# Substitutions in a minibinder against bacterial SsrA-binding protein

Target, SsrA-binding protein: MSKKAPGANVIAQNKKARHIYELSDNHEAGISLTGSEVKSLRAGHVNFRDSYVDFRNGEAFLVGLHIAPYDNAGYAQHDPDRDRKLLLHAHEIENLARSVEQKGYTVVPTKLYFARGKVKVDIAVGRGKKLHDQREDLKRRAEDRDTQRELARF

Starting binder: SEEEREELRELLEFLRETREQIQEQEERERREGRRGQNSYEAQRRRRIRRQFYRLMEEEIQLVIRLLQQ

Predicted starting complex, target first:
């Protein structure tokens, strides 16, 4: 049910995650941000780095996302590396946490974007890739990049 | 094809730059620490970061092997 609305403004994509993980089970989440963080995101000053989703007492947190400080924020300066609470339905949190706990998978952010004036993050379940089909896998990822570039032109 | 090789070289450069950025971040975190993180959270962070490095290095080595063919 979580679909990206037509015309959503993409802030950033986590390109490295697509190369190192096999991704499945996508979800759209809200994210709790300060005003200065939103301003930095509008300027594109964000880096996914090695970020992942951590589950704590029925809540989900995005860990390791870097949102650069907004230059003239003054008293509103944010910690660029703080953990950020994700807004997901409880059943989504329970299902994702079970996948991490029982199967050893990692939940990772894949995309940040604006939808209807709010910042959203796509998250996905990631696991290691199989070794023996590596050349075809790289071709598929390159084709996906080409498709994304073509879509960005529309 | 030569186009595919160029794409692999760009990917290799991207992955190497990403690895360096994350290594610098890890060194910064080691020097400065992370506020509000308990020992279980710190252990999970280290475990997941180690997994991320391993997967990144495997991808880098794969791209290198493909470029050598």
């Amino acid at each position: 049910m979580s679909k990206k609305a037509p015309g959503a403004n993409v802030i950033a994509q986590n390109k490295k995650a697509r190369h190192i993980y096999e991704l499945s089970d996508n979800h759209e989440a809200g994210i709790s941000l300060t005003g200065s963080e939103v301003k930095s995101l509008r300027a594109g000053h964000v880096n996914f780095r090695d970020s992942y989703v951590d589950f704590r007492n029925g809540e989900a947190f995005l860990v390791g996302l870097h949102i650069a400080p907004y230059d003239n924020a003054g008293y509103a300066q944010h910690d660029p590396d703080r953990d950020r609470k994700l807004l997901l339905h409880a059943h989504e949190i329970e299902n994702l946490a079970r996948s991490v706990e029982q199967k050893g998978y990692t939940v990772v952010p894949t995309k940040l974007y604006f939808a209807r004036g709010k910042v959203k993050v796509d998250i996905a379940v990631g696991r290691g890739k199989k070794l023996h089909d590596q050349r075809e896998d790289l071709k598929r990822r390159a084709e996906d990049r080409d498709t994304q570039r073509e879509l960005a032109r529309f | 094809s030569e186009e595919e090789r160029e794409e692999l070289r760009e990917l290799l450069e991207f992955l190497r730059e990403t690895r360096e950025q994350i290594q610098e971040q890890e060194e910064r975190e080691r020097r400065e620490g992370r506020r509000g993180q308990n020992s279980y959270e710190a252990q999970r962070r280290r475990r997941i970061r180690r997994q991320f490095y391993r997967l990144m290095e495997e991808e880098i080595q794969l791209v290198i092997r493909l470029l050598q063919q």

The binder has 69 residues, forming two helices joined by a loop. Its site on the target combines a packing surface around His19, Ile20, Tyr21 and Tyr52 with charged residues, including Lys16, Arg49, Asp50, Asp54 and Arg56. All structures and outcomes here are computed predictions, not laboratory measurements.

## Round 1: M56L and E57S

Engineered into the starting design, M56L and E57S tighten predicted binding. On binder helix 2, Met56 rests against target Ile20, which Leu56 only grazes, while position 57 has no lasting contact either way. Binder Arg45 gains a backbone hydrogen bond with target Tyr52 and packing against target Val63, so the benefit may be indirect. Both substitutions are carried forward.

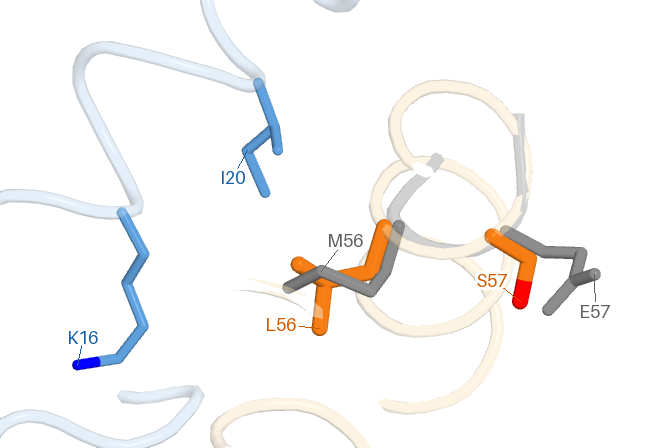
M56L and E57S with target Lys16 and Ile20, showing old side chains in gray, new ones in orange and target residues in blue. The close-ups each come from a single predicted structure, whose polar contacts are dashed; only those that persist from model to model count as bonds in the text.

## Round 2: I22R, I48W and L66W

For predicted binding, I22R, I48W and L66W together are highly detrimental. The original side chains all supply packing: binder Ile22 against target Arg49 and Asp50, Ile48 against target Tyr52, and Leu66 against target Arg135 and Leu138. The variant cannot be placed reliably, perhaps because the larger replacements crowd the interface. The set is dropped.

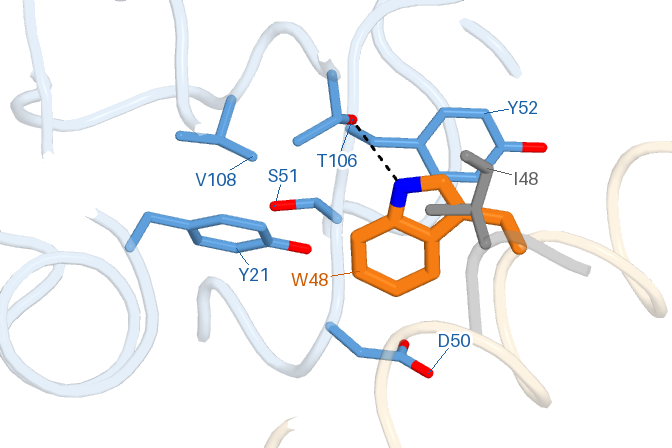
I48W with nearby target residues, including Tyr21, Tyr52 and Thr106.

## Round 3: E41L and Q51H

Swap in E41L and Q51H, and the design is predicted to bind far more weakly than the best design so far. On binder helix 2, Glu41 forms a salt bridge with target Arg56, whereas Gln51 only brushes target Gly104. Leucine cannot pair with arginine's charge, which may explain why no dependable complex emerges. Neither substitution is kept.

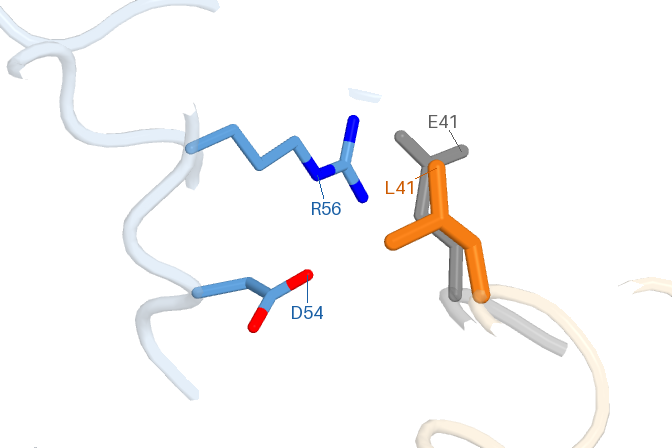
E41L laid onto the earlier design's pose, with target Asp54 and Arg56.

## Round 4: E13A and I48V

With E13A and I48V, the binder is modelled as about as tight as the best design so far. Binder position 13 has no stable target contact before or after. Val48 still sits against target Tyr52, suggesting that a smaller branched side chain suffices. Binder Arg34 loses its hydrogen bond to the backbone of target Asp81. The pair is not adopted.

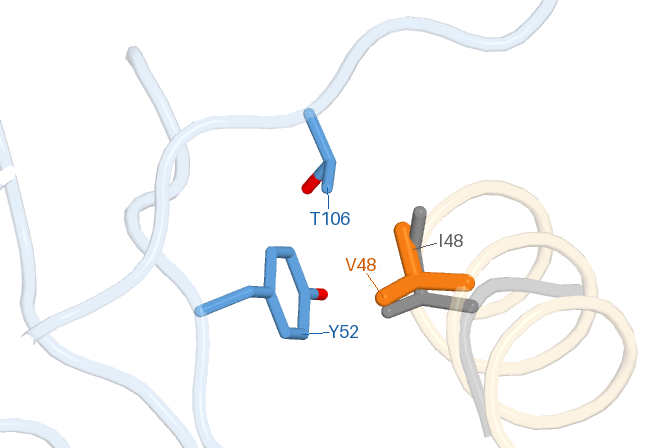
I48V with target Tyr52 and Thr106.

## Round 5: L8K and E41L

For the L8K and E41L variant, predicted affinity falls steeply relative to the best design so far. Binder Leu8, on helix 1, only skims target Leu138, while E41L again removes the charge that pairs with target Arg56. The recurrence casts suspicion on E41L, though L8K may contribute. The variant has no trustworthy placement and is discarded.

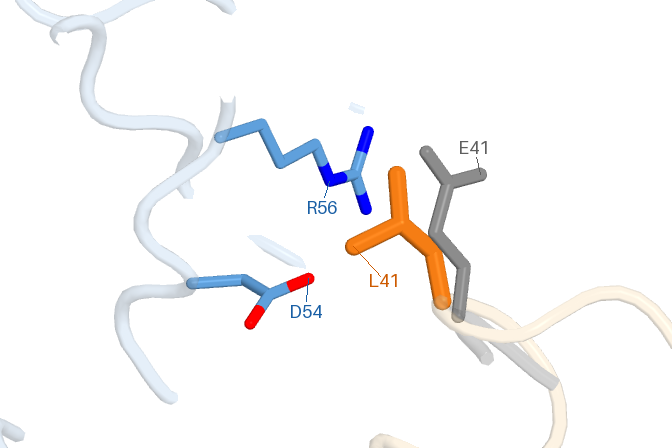
E41L beside target Asp54 and Arg56, with the variant overlaid on the earlier pose.

## Round 6: E41K and R49Y

Introduced into the best design so far, E41K and R49Y greatly loosen predicted binding. Each removes a salt bridge: binder Glu41 with target Arg56, and binder Arg49 with target Asp50. Lys41 might also repel target Arg56, although the variant's position is too uncertain to show this. Neither is retained.

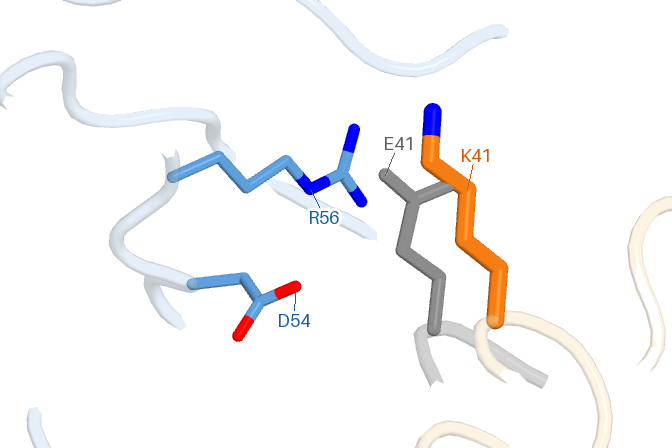
E41K superimposed on the earlier pose, with target Asp54 and Arg56.

## Round 7: L8F, L56W and L66V

For computed binding, L8F, L56W and L66V are strongly detrimental. Beforehand, binder Leu8 and Leu56 lightly touch target Leu138 and Ile20 respectively, and binder Leu66 lies against target Arg135 and Leu138. The rings may be too bulky, or valine too short, but there is no reliable complex to distinguish these explanations. The leucines stay.

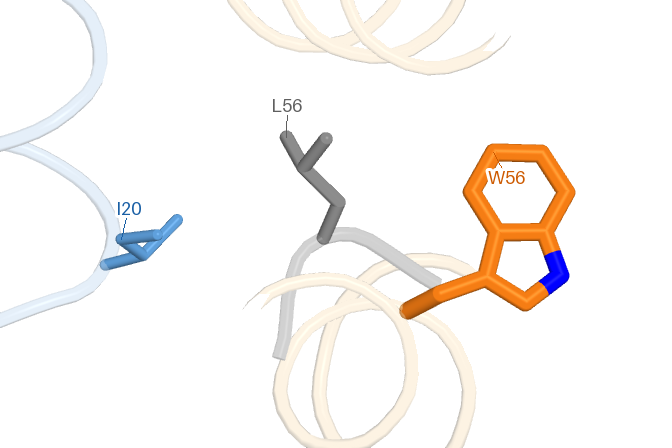
L56W laid onto the earlier pose, with target Ile20.

## Round 8: E7L and L11K

Swap in E7L and L11K, and expected binding ends up weaker than for the best design so far. On binder helix 1, Leu7 loses glutamate's faint contact with target Ala142 and Arg149. Lys11 still meets target His19, but a charged side chain may suit that ring less well than leucine. Binder Arg45 also loses its backbone hydrogen bond with target Tyr52, and binder Leu66 its packing against target Arg135. Both substitutions are dropped.

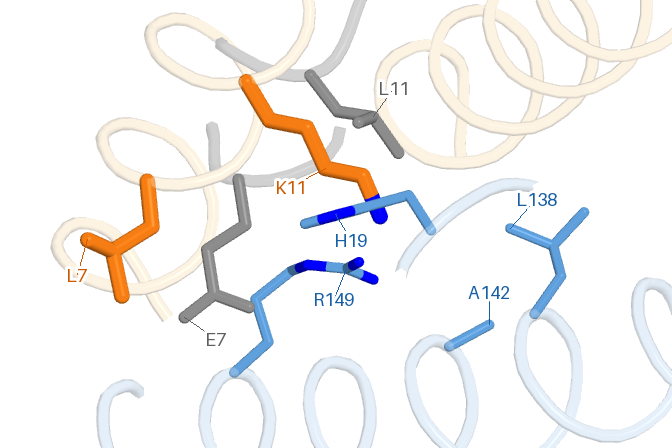
L11K and E7L with target His19, Leu138, Ala142 and Arg149.

## Round 9: L55Y, E59R and L62F

With L55Y, E59R and L62F, the binder is predicted to be much looser than the best design so far. Binder Leu55 nestles against target Ile20, Tyr21 and Gly128, Glu59 pairs with target Arg141, and Leu62 contacts target Gln134 and Leu138. Added bulk or reversed charge could each explain why the variant finds no convincing fit. It is set aside.

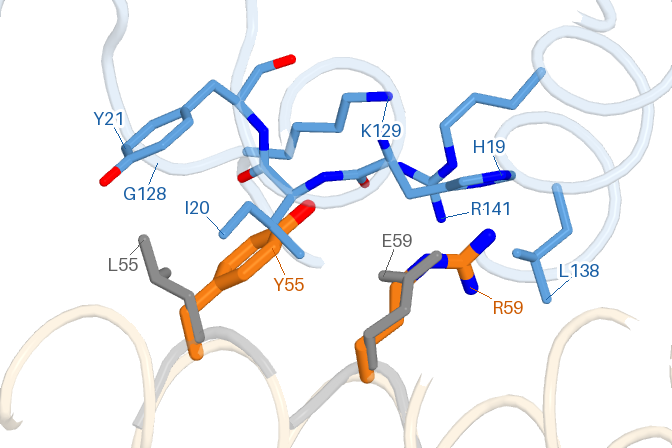
L55Y and E59R overlaid on the earlier pose, with target residues including Ile20, Tyr21, Gly128 and Arg141.

## Round 10: E10D and R28E

For the E10D and R28E variant, computed affinity falls relative to the best design so far. Shortening binder Glu10 removes a marginal contact with target Arg149, and position 28 has no persistent contact in either form. Elsewhere, binder Gln25 loses its hydrogen bond to target Arg49, and Arg34 in the binder's loop lets go of target Asp81 and Asp83. The cost therefore seems largely indirect, and the pair is not kept.

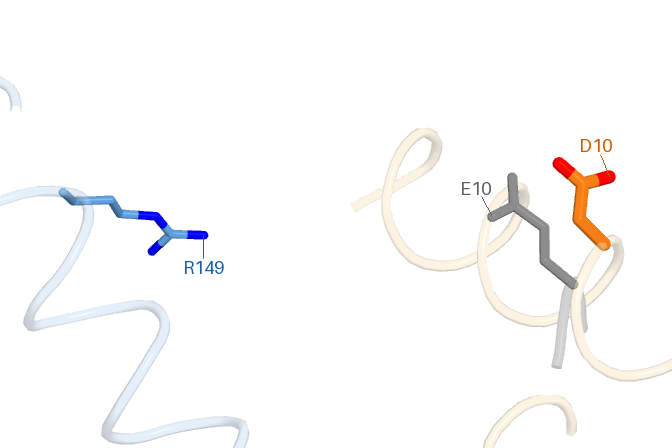
E10D with target Arg149.

## Round 11: F52Q and L62Y

Built into the best design so far, F52Q and L62Y tighten predicted binding. Binder Phe52 lies against target Lys16, Ile20, Tyr21 and Asp50. Gln52 keeps the packing with Ile20 and Asp50 and hydrogen bonds to Lys16 and Tyr21, suggesting that an amide suits this partly polar patch. Binder Tyr62 trades leucine's contacts with target Gln134 and Leu138 for packing and a hydrogen bond with target Asp137.

The binder also shifts. Its Gln51 gains a hydrogen bond to target Tyr21 and its Leu56 settles against target Lys16 and Ile20, while its Ile22 leaves target Arg49 and Asp50 and its Arg34 releases target Asp81. Both substitutions are carried forward, their contributions unseparated.

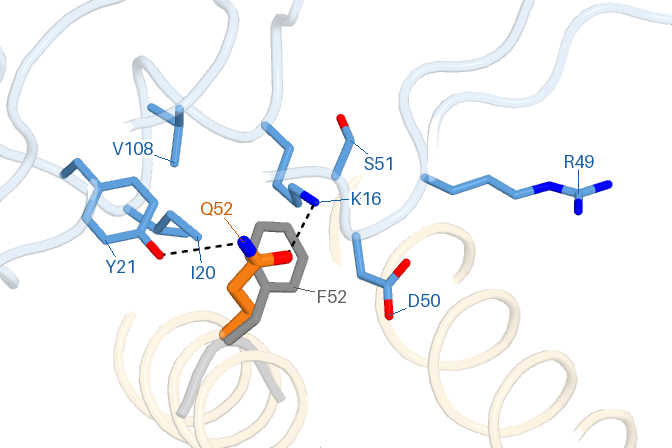
F52Q with target residues including Lys16, Ile20, Tyr21 and Asp50.

## Round 12: L56F and R65Y

For predicted binding, adding L56F and R65Y to the updated design is severely detrimental. Binder Leu56 now fits against target Lys16 and Ile20, whereas binder Arg65 has no regular partner. Crowding by a rigid ring at 56 is plausible, but the variant's placement is unresolved. Neither substitution is adopted.

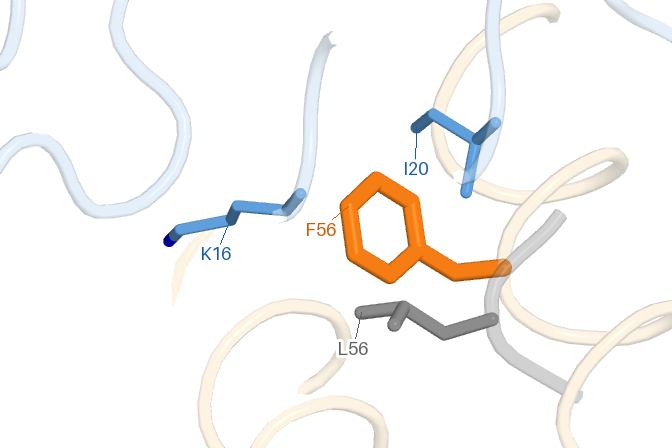
L56F with target Lys16 and Ile20.

## Round 13: E41Q and L56F

Swap in E41Q and L56F, and modelled binding ends up far weaker than for the best design so far. Binder Gln41 keeps glutamate's shape but lacks the charge for a salt bridge with target Arg56. Phe56 again replaces the leucine beside target Lys16 and Ile20, so either change could be responsible. No credible arrangement appears, and both are dropped.

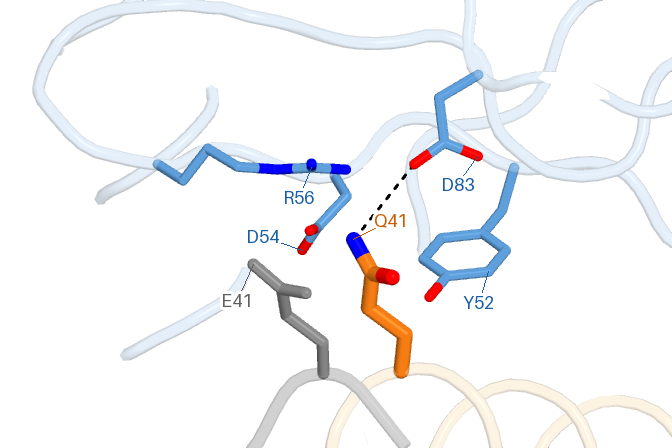
E41Q with target Tyr52, Asp54, Arg56 and Asp83.

## Round 14: L11A and E41K

With L11A and E41K, the binder is expected to be much looser than the best design so far. Binder Ala11 no longer reaches target His19, and in a shifted pose Lys41 pairs with target Asp83 instead of Arg56. Binder Gln52 loses its hydrogen bond to target Lys16, and binder Leu56 its packing there. New contacts, including binder Phe14 against target His19 and a salt bridge from binder Arg45 to target Asp50, apparently do not compensate. The variant is discarded.

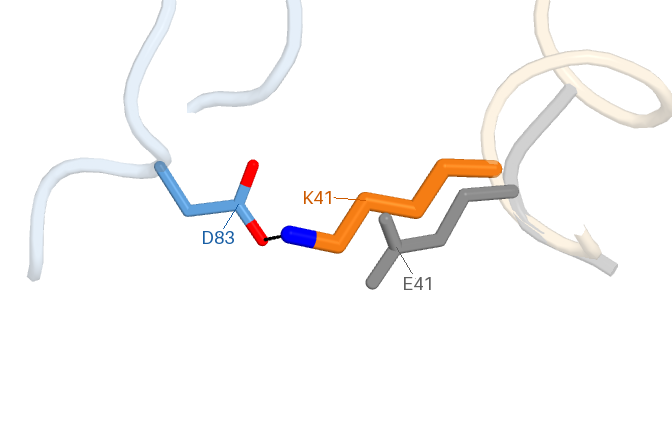
E41K with target Asp83, the old binder laid onto the new pose.

## Round 15: T18E, Q23R and I48V

For the T18E, Q23R and I48V variant, predicted affinity rises relative to the best design so far. Binder Glu18 keeps threonine's contact with target Lys16, Val48 keeps isoleucine's with target Tyr52 and Thr106, and position 23 still has no stable partner. The pose shifts, bringing binder Leu15 against target His19. That packing may help, as may the negative charge beside Lys16, though no salt bridge appears there. The contacts do not single out a cause, and all three substitutions are carried forward.

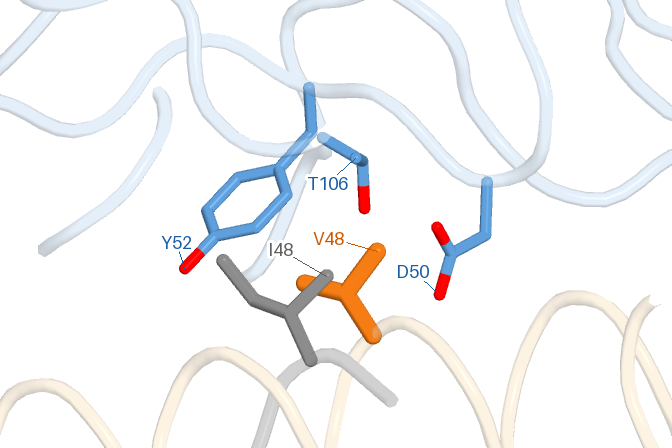
I48V with target Asp50, Tyr52 and Thr106.

## Round 16: E18D, R28V and L55F

Engineered into the best design so far, E18D, R28V and L55F sharply loosen predicted binding. E18D shortens the side chain facing target Lys16, R28V removes a like charge near target Arg49, and L55F enlarges the residue seated against target Ile20, Tyr21 and Gly128. As in round 9, a ring at 55 may not fit, but the complex is too uncertain to tell. None is kept.

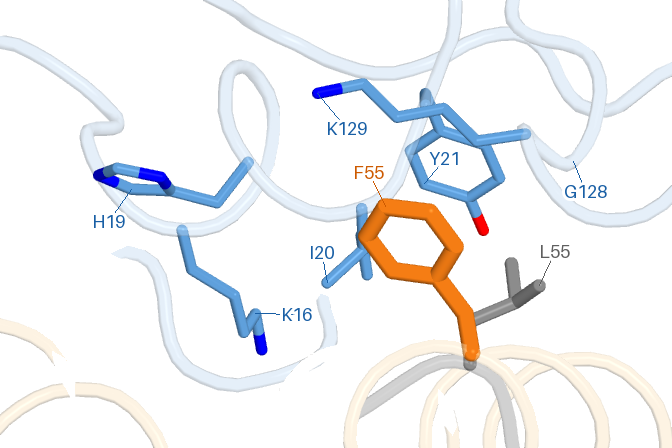
L55F laid onto the earlier pose, with target residues including Ile20, Tyr21 and Gly128.

## The resulting design: T18E, Q23R, I48V, F52Q, M56L, E57S and L62Y

The best design overall comes from round 15 and is predicted to bind far better than the starting binder.

Final sequence: SEEEREELRELLEFLREEREQIREQEERERREGRRGQNSYEAQRRRRVRRQQYRLLSEEIQYVIRLLQQ

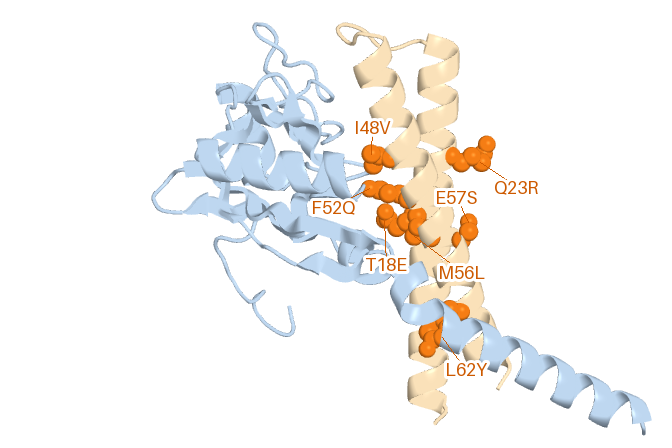
The whole final complex, with the target pale blue, the binder pale orange and side chains that differ from the start as orange spheres.

## What this target wants from a binder

The predictions favor an interface carried mainly by binder helix 2, beginning with complementary charges: Glu41 for target Arg56, Arg44 for target Asp54, and Arg45 and Arg49 for target Asp50. They favor amides at binder positions 51 and 52, where Gln51 hydrogen bonds to target Tyr21 and Thr106, and Gln52 to target Lys16 and Tyr21. Tyrosine at binder position 62 accompanies the gain seen with Gln52.

Packing is best served by modest aliphatic side chains: valine or isoleucine at 48 against target Tyr52, and leucines at 55 and 56 around target Ile20. On binder helix 1, Leu11 and Leu15 cover target His19, while Phe14 and Glu18 meet target Lys16.

The predictions disfavor removing or reversing the binder's negative charge at 41, placing aromatic rings at 48, 55 or 56, and replacing Leu11 with lysine or alanine. Because every round combines substitutions, these preferences are inferences, firmest where the pattern recurs, as at position 41.